Researcher: The target is the DUF327 domain-containing protein from Thermoanaerobacteraceae, and the binder is a 92-residue minibinder.
Target: MFAMRVNEVRPSKVVSEMKSEISRTYKVEKKFGETFEKELDRVYKDKLSEILSEIDEAADKLKESLNLQDLLKYKKLVKKFLQEATENMLKYTKKEHVDLRGRKRIYSLVEKVDKELEKLTEEFLKESKKLELLKMIDDIRGLLIDIYS
Starting binder, the first baseline: SQEEKIRRLALAMMEQLAELQQRNPEAFREIFRGDSISAIRRMKREFERFFRNPTLEGLRALKRANPRAFRRAADYIGGDLDADAREVLAQV

Backbone model:
């Protein structure tokens, strides 16, 4: 009595069920990773947007008062924005695939903002015309928007 | 049996957190309220480490890494976990 290879049928069915379970497990892990990274990007942009709102408030006050205390608060907030924008980039370069173009773009913009802040401070202390200072503040905001985007 | 329960918990946690993010992104973000981006990313890695090697000690390590986020995550997904998963979660 030679039944069709029962072992082949049974192991074949067990292997198929194991492959299905492994495939589902992989799908869950992949979805968790992708979804989590999407939310990290959203949280990152929300944090930058929140700081940008604080910068806008400080910039409005500085434009009105043109005093040193408001300038220093404005600069502190801009520096906070730059620190937050670069923190994630450094973590990405240690173990994972490096997005060199994105990293280079952000650091280039950060350097540009730092230089514009130095220029704004110099012109402020030289008591430059109000319109020139207002334009420099607006130019800095444009660079911050470029970093945010 | 205990090991199987822990493995099912790991799968359920990842599945329910992914579902939470999709249906209620604000709740998912509340899990990490007050945490830095790097702290949130570190917690993601700890979840993945537990999922890949689901042991009770691994679950305890996940909790120690960020006790507040762990508690909030458990609170948000706890109603969607079965009795075995809740039993394991209660051990930490």
């Amino acid at each position: 009595m030679f039944a069709m290879r029962v072992n082949e049928v049974r192991p074949s069915k067990v292997v198929s069920e194991m492959k299905s379970e492994i495939s589902r497990t992989y799908k869950v892990e992949k979805k968790f990773g992708e979804t989590f990274e999407k939310e990290l990007d959203r949280v990152y942009k929300d944090k930058l947007s929140e700081i940008l709102s604080e910068i806008d408030e400080a910039a409005d006050k500085l434009k009105e008062s043109l005093n040193l205390q408001d300038l220093l608060k404005y600069k502190k907030l801009v520096k906070k924005f730059l620190q937050e924008a670069t923190e994630n980039m450094l973590k990405y370069t240690k173990k994972e695939h490096v997005d060199l173009r994105g990293r280079k773009r952000i650091y280039s913009l950060v350097e540009k903002v730092d230089k514009e802040l130095e220029k704004l401070t110099e012109e402020f202390l030289k008591e430059s015309k109000k319109l020139e200072l207002l334009k420099m503040i607006d130019d800095i905001r444009g660079l911050l928007i470029d970093i945010y985007s | 049996s205990q090991e199987e329960k822990i493995r099912r918990l790991a799968l359920a946690m990842m599945e329910q957190l992914a579902e939470l993010q999709q249906r209620n992104p604000e709740a998912f973000r509340e899990i990490f309220r007050g945490d830095s981006i790097s702290a949130i990313r570190r917690m993601k890695r700890e979840f993945e480490r537990f999922f890949r090697n689901p042991t009770l000690e691994g679950l305890r390590a996940l909790k120690r890494a960020n006790p507040r986020a762990f508690r909030r995550a458990a609170d948000y997904i706890g109603g969607d976990l079965d009795a075995d998963a809740r039993e394991v979660l209660a051990q930490v």
No laboratory measurements stand behind what follows: the structures and the binding outcomes alike are computed predictions. The first mutation is D35→Q, in a loop of the binder. What does D35 do before the change?

Modeller: It makes no steady contact with the target. The mutant is about as likely to bind as the baseline, by the model, so the baseline stays as it is. Q35 only grazes the target's V43, while the binder's I37 loses its contact with the target's K47. Swapping a charged side chain for a neutral one probably matters little where neither has a firm partner.

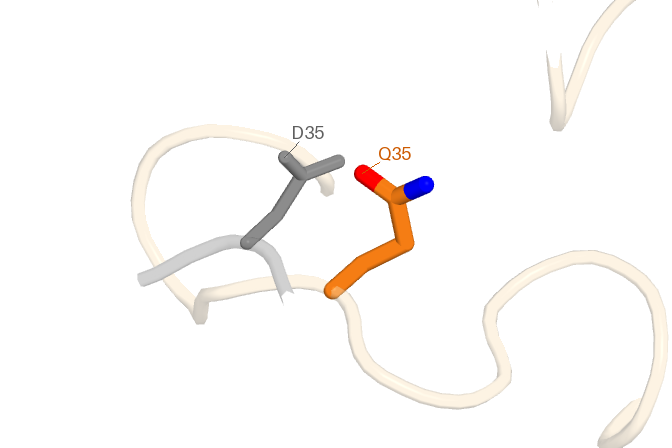
D35→Q in close-up, with the old side chain gray and the new one orange; no target residue, which would be blue, is close enough to be drawn. Throughout, dashed lines are the polar contacts of just the one model drawn; some don't hold up in repeat predictions, and the text doesn't count them.

Researcher: Next is a double mutant, R29→S + F51→V. In the baseline, R29 on the binder's helix 2 lies against the target's R42, a pairing of like charges. F51 on helix 3 packs against the target's T25 and E29. How does the pair fare?

Modeller: By the model, there is no real change in how likely it is to bind, and neither mutation is kept. S29 hydrogen-bonds to the target's E39 and R42, while V51 keeps E29 but loses T25. One plausible reading is that relief from the like charges is offset by the smaller side chain at 51, but the two mutations were not tried separately.

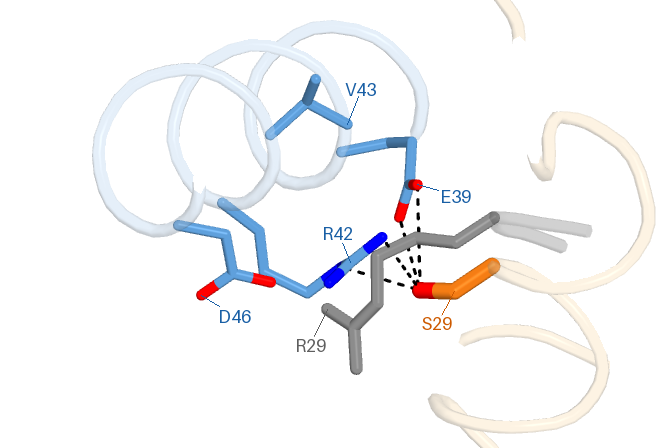
R29→S in close-up, with the target's E39, R42, V43 and D46.

Researcher: P25→M is at the start of the binder's helix 2. Does P25 touch the target?

Modeller: Not steadily. Even so, the mutant is less likely to bind, by the model, and the baseline stands. The model no longer settles on a confident placement of the binder, so there are no new contacts to interpret. Proline is rigid and methionine flexible, so P25 may help hold the binder's own shape, but the contacts cannot show that.

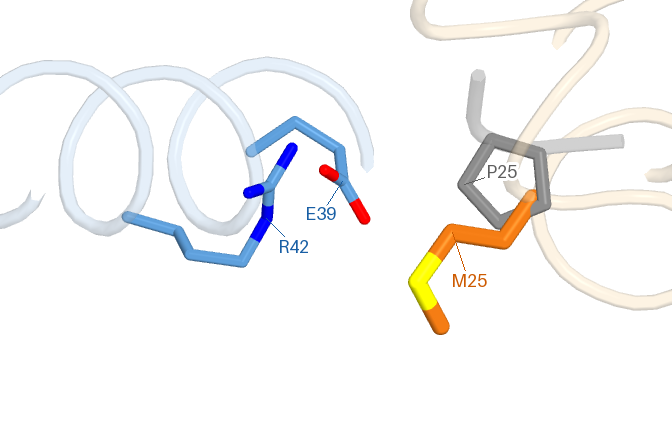
P25→M in close-up, with the target's E39 and R42.

Researcher: Now F32→L, also on helix 2. F32 packs against the target's F36. What happens when the aromatic ring goes?

Modeller: Very little: the mutant is roughly as likely to bind, by the model, and F32 stays. L32 still packs against F36. Both side chains are greasy, and that seems to be enough here.

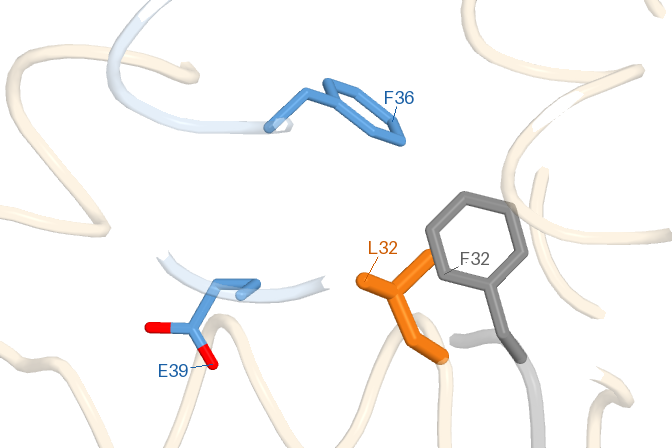
F32→L in close-up, with the target's F36 and E39.

Researcher: E19→D is on helix 1, where E19 forms a salt bridge with the target's K31. Does the shorter acid still work?

Modeller: It does. The likelihood of binding is essentially unchanged, by the model, and E19 remains in the baseline. D19 forms the same salt bridge with K31, presumably because the negative charge is kept.

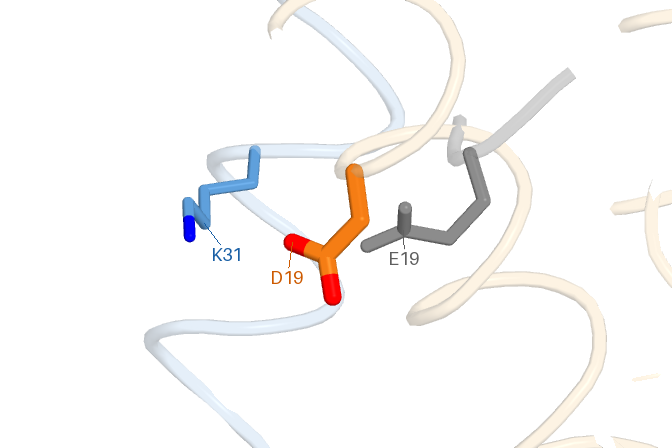
E19→D in close-up, with the target's K31.

Researcher: The next mutant carries A18→L + Q21→L, both on helix 1. A18 packs against the target's K31, and Q21 against its T35. What do two leucines do there?

Modeller: This mutant is far more likely to bind, by the model, and becomes the new baseline with both mutations. L18 reaches K31, F32 and T35, while L21 packs against T35 and F36. The binder's F28 also gains L40 and V43, and its R41 gains a salt bridge with E37, although L11 and F51 lose contacts. The likely reason is more greasy surface against the target's phenylalanines. Since the leucines came together, neither can be given the credit alone.

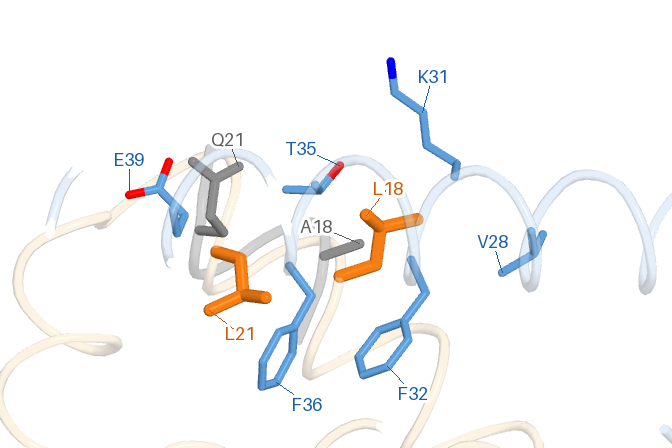
A18→L and Q21→L in close-up, with the target's V28, K31, F32, T35, F36 and E39.

Researcher: On that baseline, M14→L is also in helix 1. M14 now packs against the target's V28, E29 and F32. Does leucine do the same job?

Modeller: Yes, as far as the contacts show. The mutant is neither clearly more nor clearly less likely to bind, by the model, so M14 stays. L14 touches the same three residues, which fits one flexible greasy side chain standing in for another.

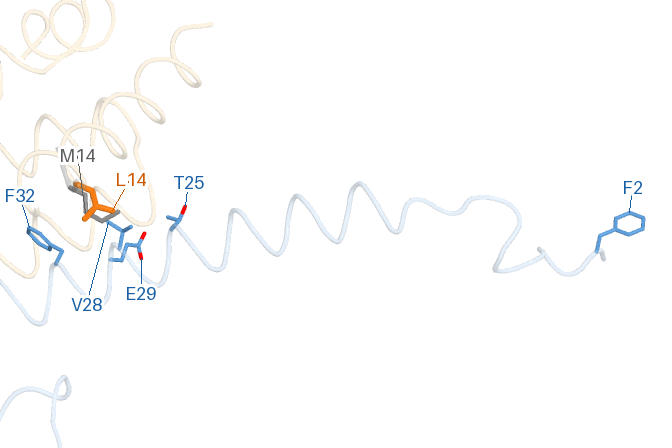
M14→L in close-up, with the target's F2, T25, V28, E29 and F32.

Researcher: R41→W is on helix 3. R41 has a salt bridge with the target's E37, packs against L40 and K91, and hydrogen-bonds to N88. Can tryptophan make up for the lost charge?

Modeller: In the predictions it more than does so. The mutant is more likely to bind, by the model, and W41 enters the baseline. W41 packs against E37, L40, L90 and K91 and keeps the hydrogen bond to N88. Nearby, the binder's S38 gains a backbone-to-backbone hydrogen bond with the target's E87. The broad aromatic side chain probably gains more from packing, L90 included, than it loses with the salt bridge.

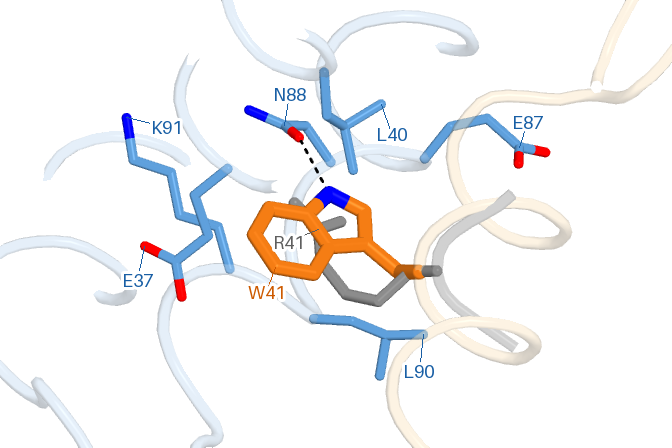
R41→W in close-up, with the target's E37, L40, E87, N88, L90 and K91.

Researcher: I37→Y puts another aromatic on helix 3. I37 packs against the target's L40, V43, Y44, K47, E87 and N88. Is there room for a ring?

Modeller: Apparently not. The mutant is far less likely to bind, by the model, and I37 is retained. Y37 keeps only L40, Y44 and N88, and the neighboring S38 loses its packing and backbone hydrogen bonds with E87. Tyrosine is probably too bulky for the space isoleucine fills.

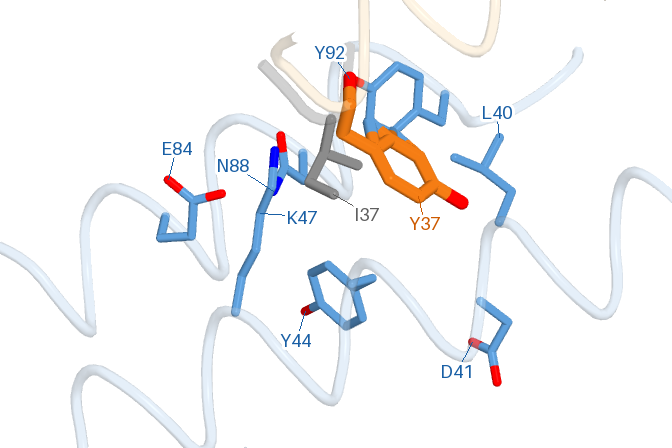
I37→Y in close-up, with the target's L40, D41, Y44, K47, E84, N88 and Y92.

Researcher: Further along helix 3, F47→M replaces a phenylalanine that packs against the target's F32. Does this one need its ring?

Modeller: It seems not to. The mutant comes out level with the baseline in its likelihood of binding, by the model, and F47 is kept. M47 still packs against F32, so a greasy side chain may be what counts. Elsewhere, the binder's K44 loses its salt bridge with E37, while L21 regains T35.

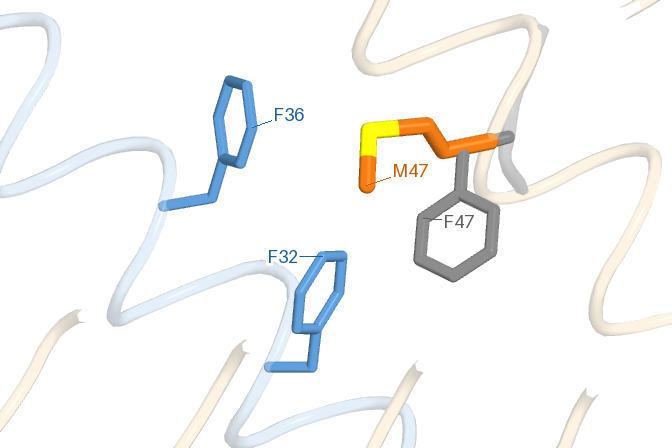
F47→M in close-up, with the target's F32 and F36.

Researcher: R8→N is near the start of helix 1. Does R8 have a partner on the target?

Modeller: No steady one, and neither does N8. The mutant is about equally likely to bind, by the model, and R8 stays. Some contacts shift far from the mutation: K44 again loses its salt bridge with E37, while F47 gains F36. Nothing in the contacts ties those shifts to position 8.

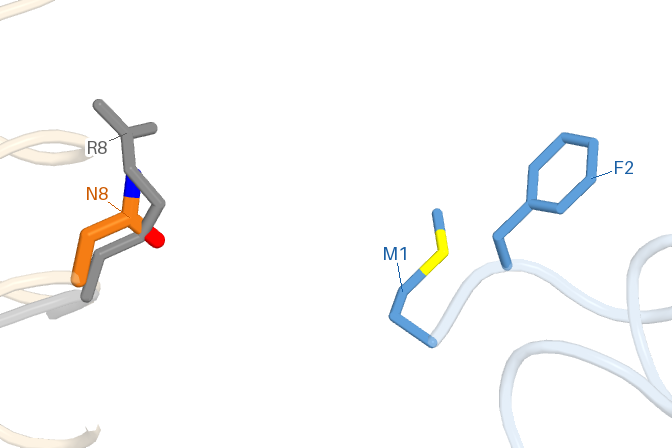
R8→N in close-up, with the target's M1 and F2.

Researcher: R52→E reverses a charge toward the end of helix 3. R52 forms a salt bridge with the target's E29 but also sits near K95, a like charge. Which neighbor matters more?

Modeller: The mutant is more likely to bind, by the model, so E52 joins the baseline. The picture is a mirror image: E52 pairs with K95 and now sits near the like charge of E29, packing against both as R52 did. Pairing with K95 may be worth more than pairing with E29, but one salt bridge traded for another does not fully explain the gain.

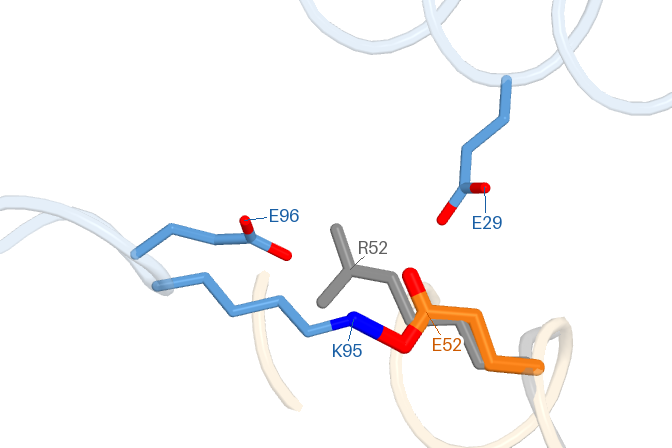
R52→E in close-up, with the target's E29, K95 and E96.

Researcher: F28→R is on helix 2. F28 packs against the target's F36, E39, L40 and V43. Could an arginine sit there, with E39 so close?

Modeller: The predictions say no: this mutant is far less likely to bind, by the model, and F28 stays. No confident placement of the binder remains, so no contacts can be read for R28. A charged side chain is probably a poor replacement for a ring among F36, L40 and V43.

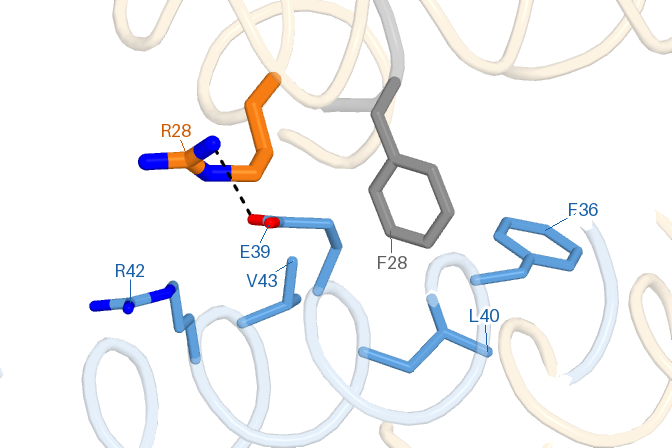
F28→R in close-up, with the target's F36, E39, L40, R42 and V43.

Researcher: W41→R takes position 41 back to arginine, now with E52 in place. W41 packs against the target's E37, L40, L90 and K91 and hydrogen-bonds to N88. Does the tryptophan still matter?

Modeller: It does. The mutant is less likely to bind, by the model, and W41 remains. R41 recovers the salt bridge with E37 and keeps L40, K91 and N88, but it loses L90, and S38 loses its backbone-to-backbone hydrogen bond with E87. This matches the earlier result at 41: packing seems to outweigh the extra charge pair.

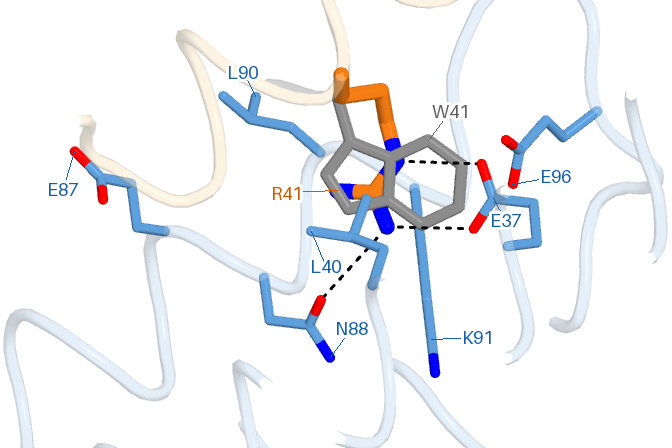
W41→R in close-up, with the target's E37, L40, E87, N88, L90, K91 and E96.

Researcher: Last comes F28→W + F47→Y. F28 packs against the target's F36, E39, L40 and V43, and F47 against F32. Do different aromatics serve as well?

Modeller: Not as a pair. The mutant is less likely to bind, by the model, and neither mutation is kept. W28 and Y47 touch the same target residues as the side chains they replace, so the direct contacts do not explain the drop. The binder's F51 and E52 do lose their packing against E29. Tryptophan's extra size or tyrosine's polar group could be at fault, but the pair cannot say which.

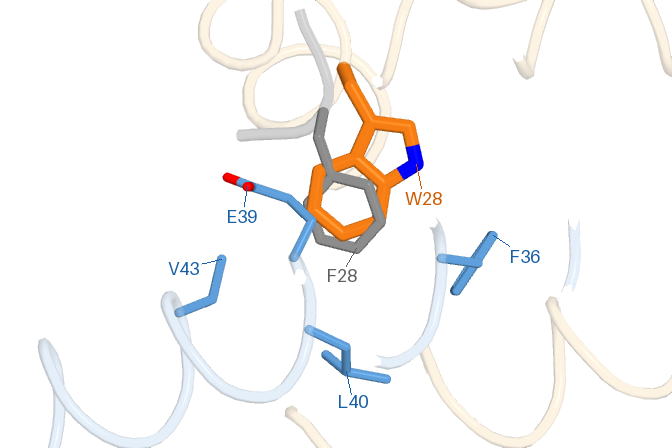
F28→W in close-up, with the target's F36, E39, L40 and V43.

Researcher: Which design stands at the end, and how does it compare with the start?

Modeller: The best is the starting binder with A18→L, Q21→L, R41→W and R52→E. It is far more likely to bind than the starting design, by the model.
Final binder: SQEEKIRRLALAMMEQLLELLQRNPEAFREIFRGDSISAIWRMKREFERFFENPTLEGLRALKRANPRAFRRAADYIGGDLDADAREVLAQV

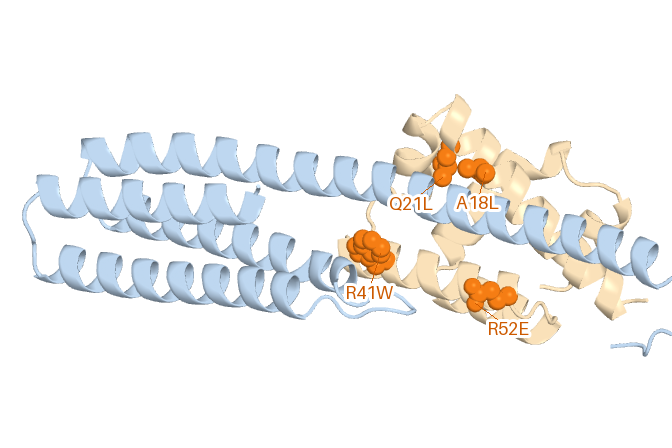
The whole final complex, with the target pale blue, the binder pale orange, and the side chains that differ from the start shown as orange spheres.

Researcher: So what does this target want from a binder?

Modeller: The predictions favor a greasy face along the target's V28, F32, F36, L40 and V43. On helix 1, they favor leucines at 18 and 21, tested only together, and accept methionine or leucine at 14. On helix 2, F28 is the side chain to keep: arginine there is strongly disfavored, and tryptophan did poorly alongside F47→Y. Position 32 accepts phenylalanine or leucine.

On helix 3, isoleucine suits position 37, where tyrosine costs a great deal. Tryptophan is favored over arginine at 41 in both comparisons, beside L40, L90 and K91. Position 47 accepts phenylalanine or methionine.

Charge helps at the edges. An acid at 19 can pair with K31, and glutamate at 52, facing K95, is favored over arginine. In the final model, K44 also pairs with E37, and S38 hydrogen-bonds to E87 through its backbone, though neither residue was itself varied.

What to avoid, on these predictions, is a charge in the greasy center, a bulky ring at 37, and the loss of P25, which matters despite touching nothing on the target.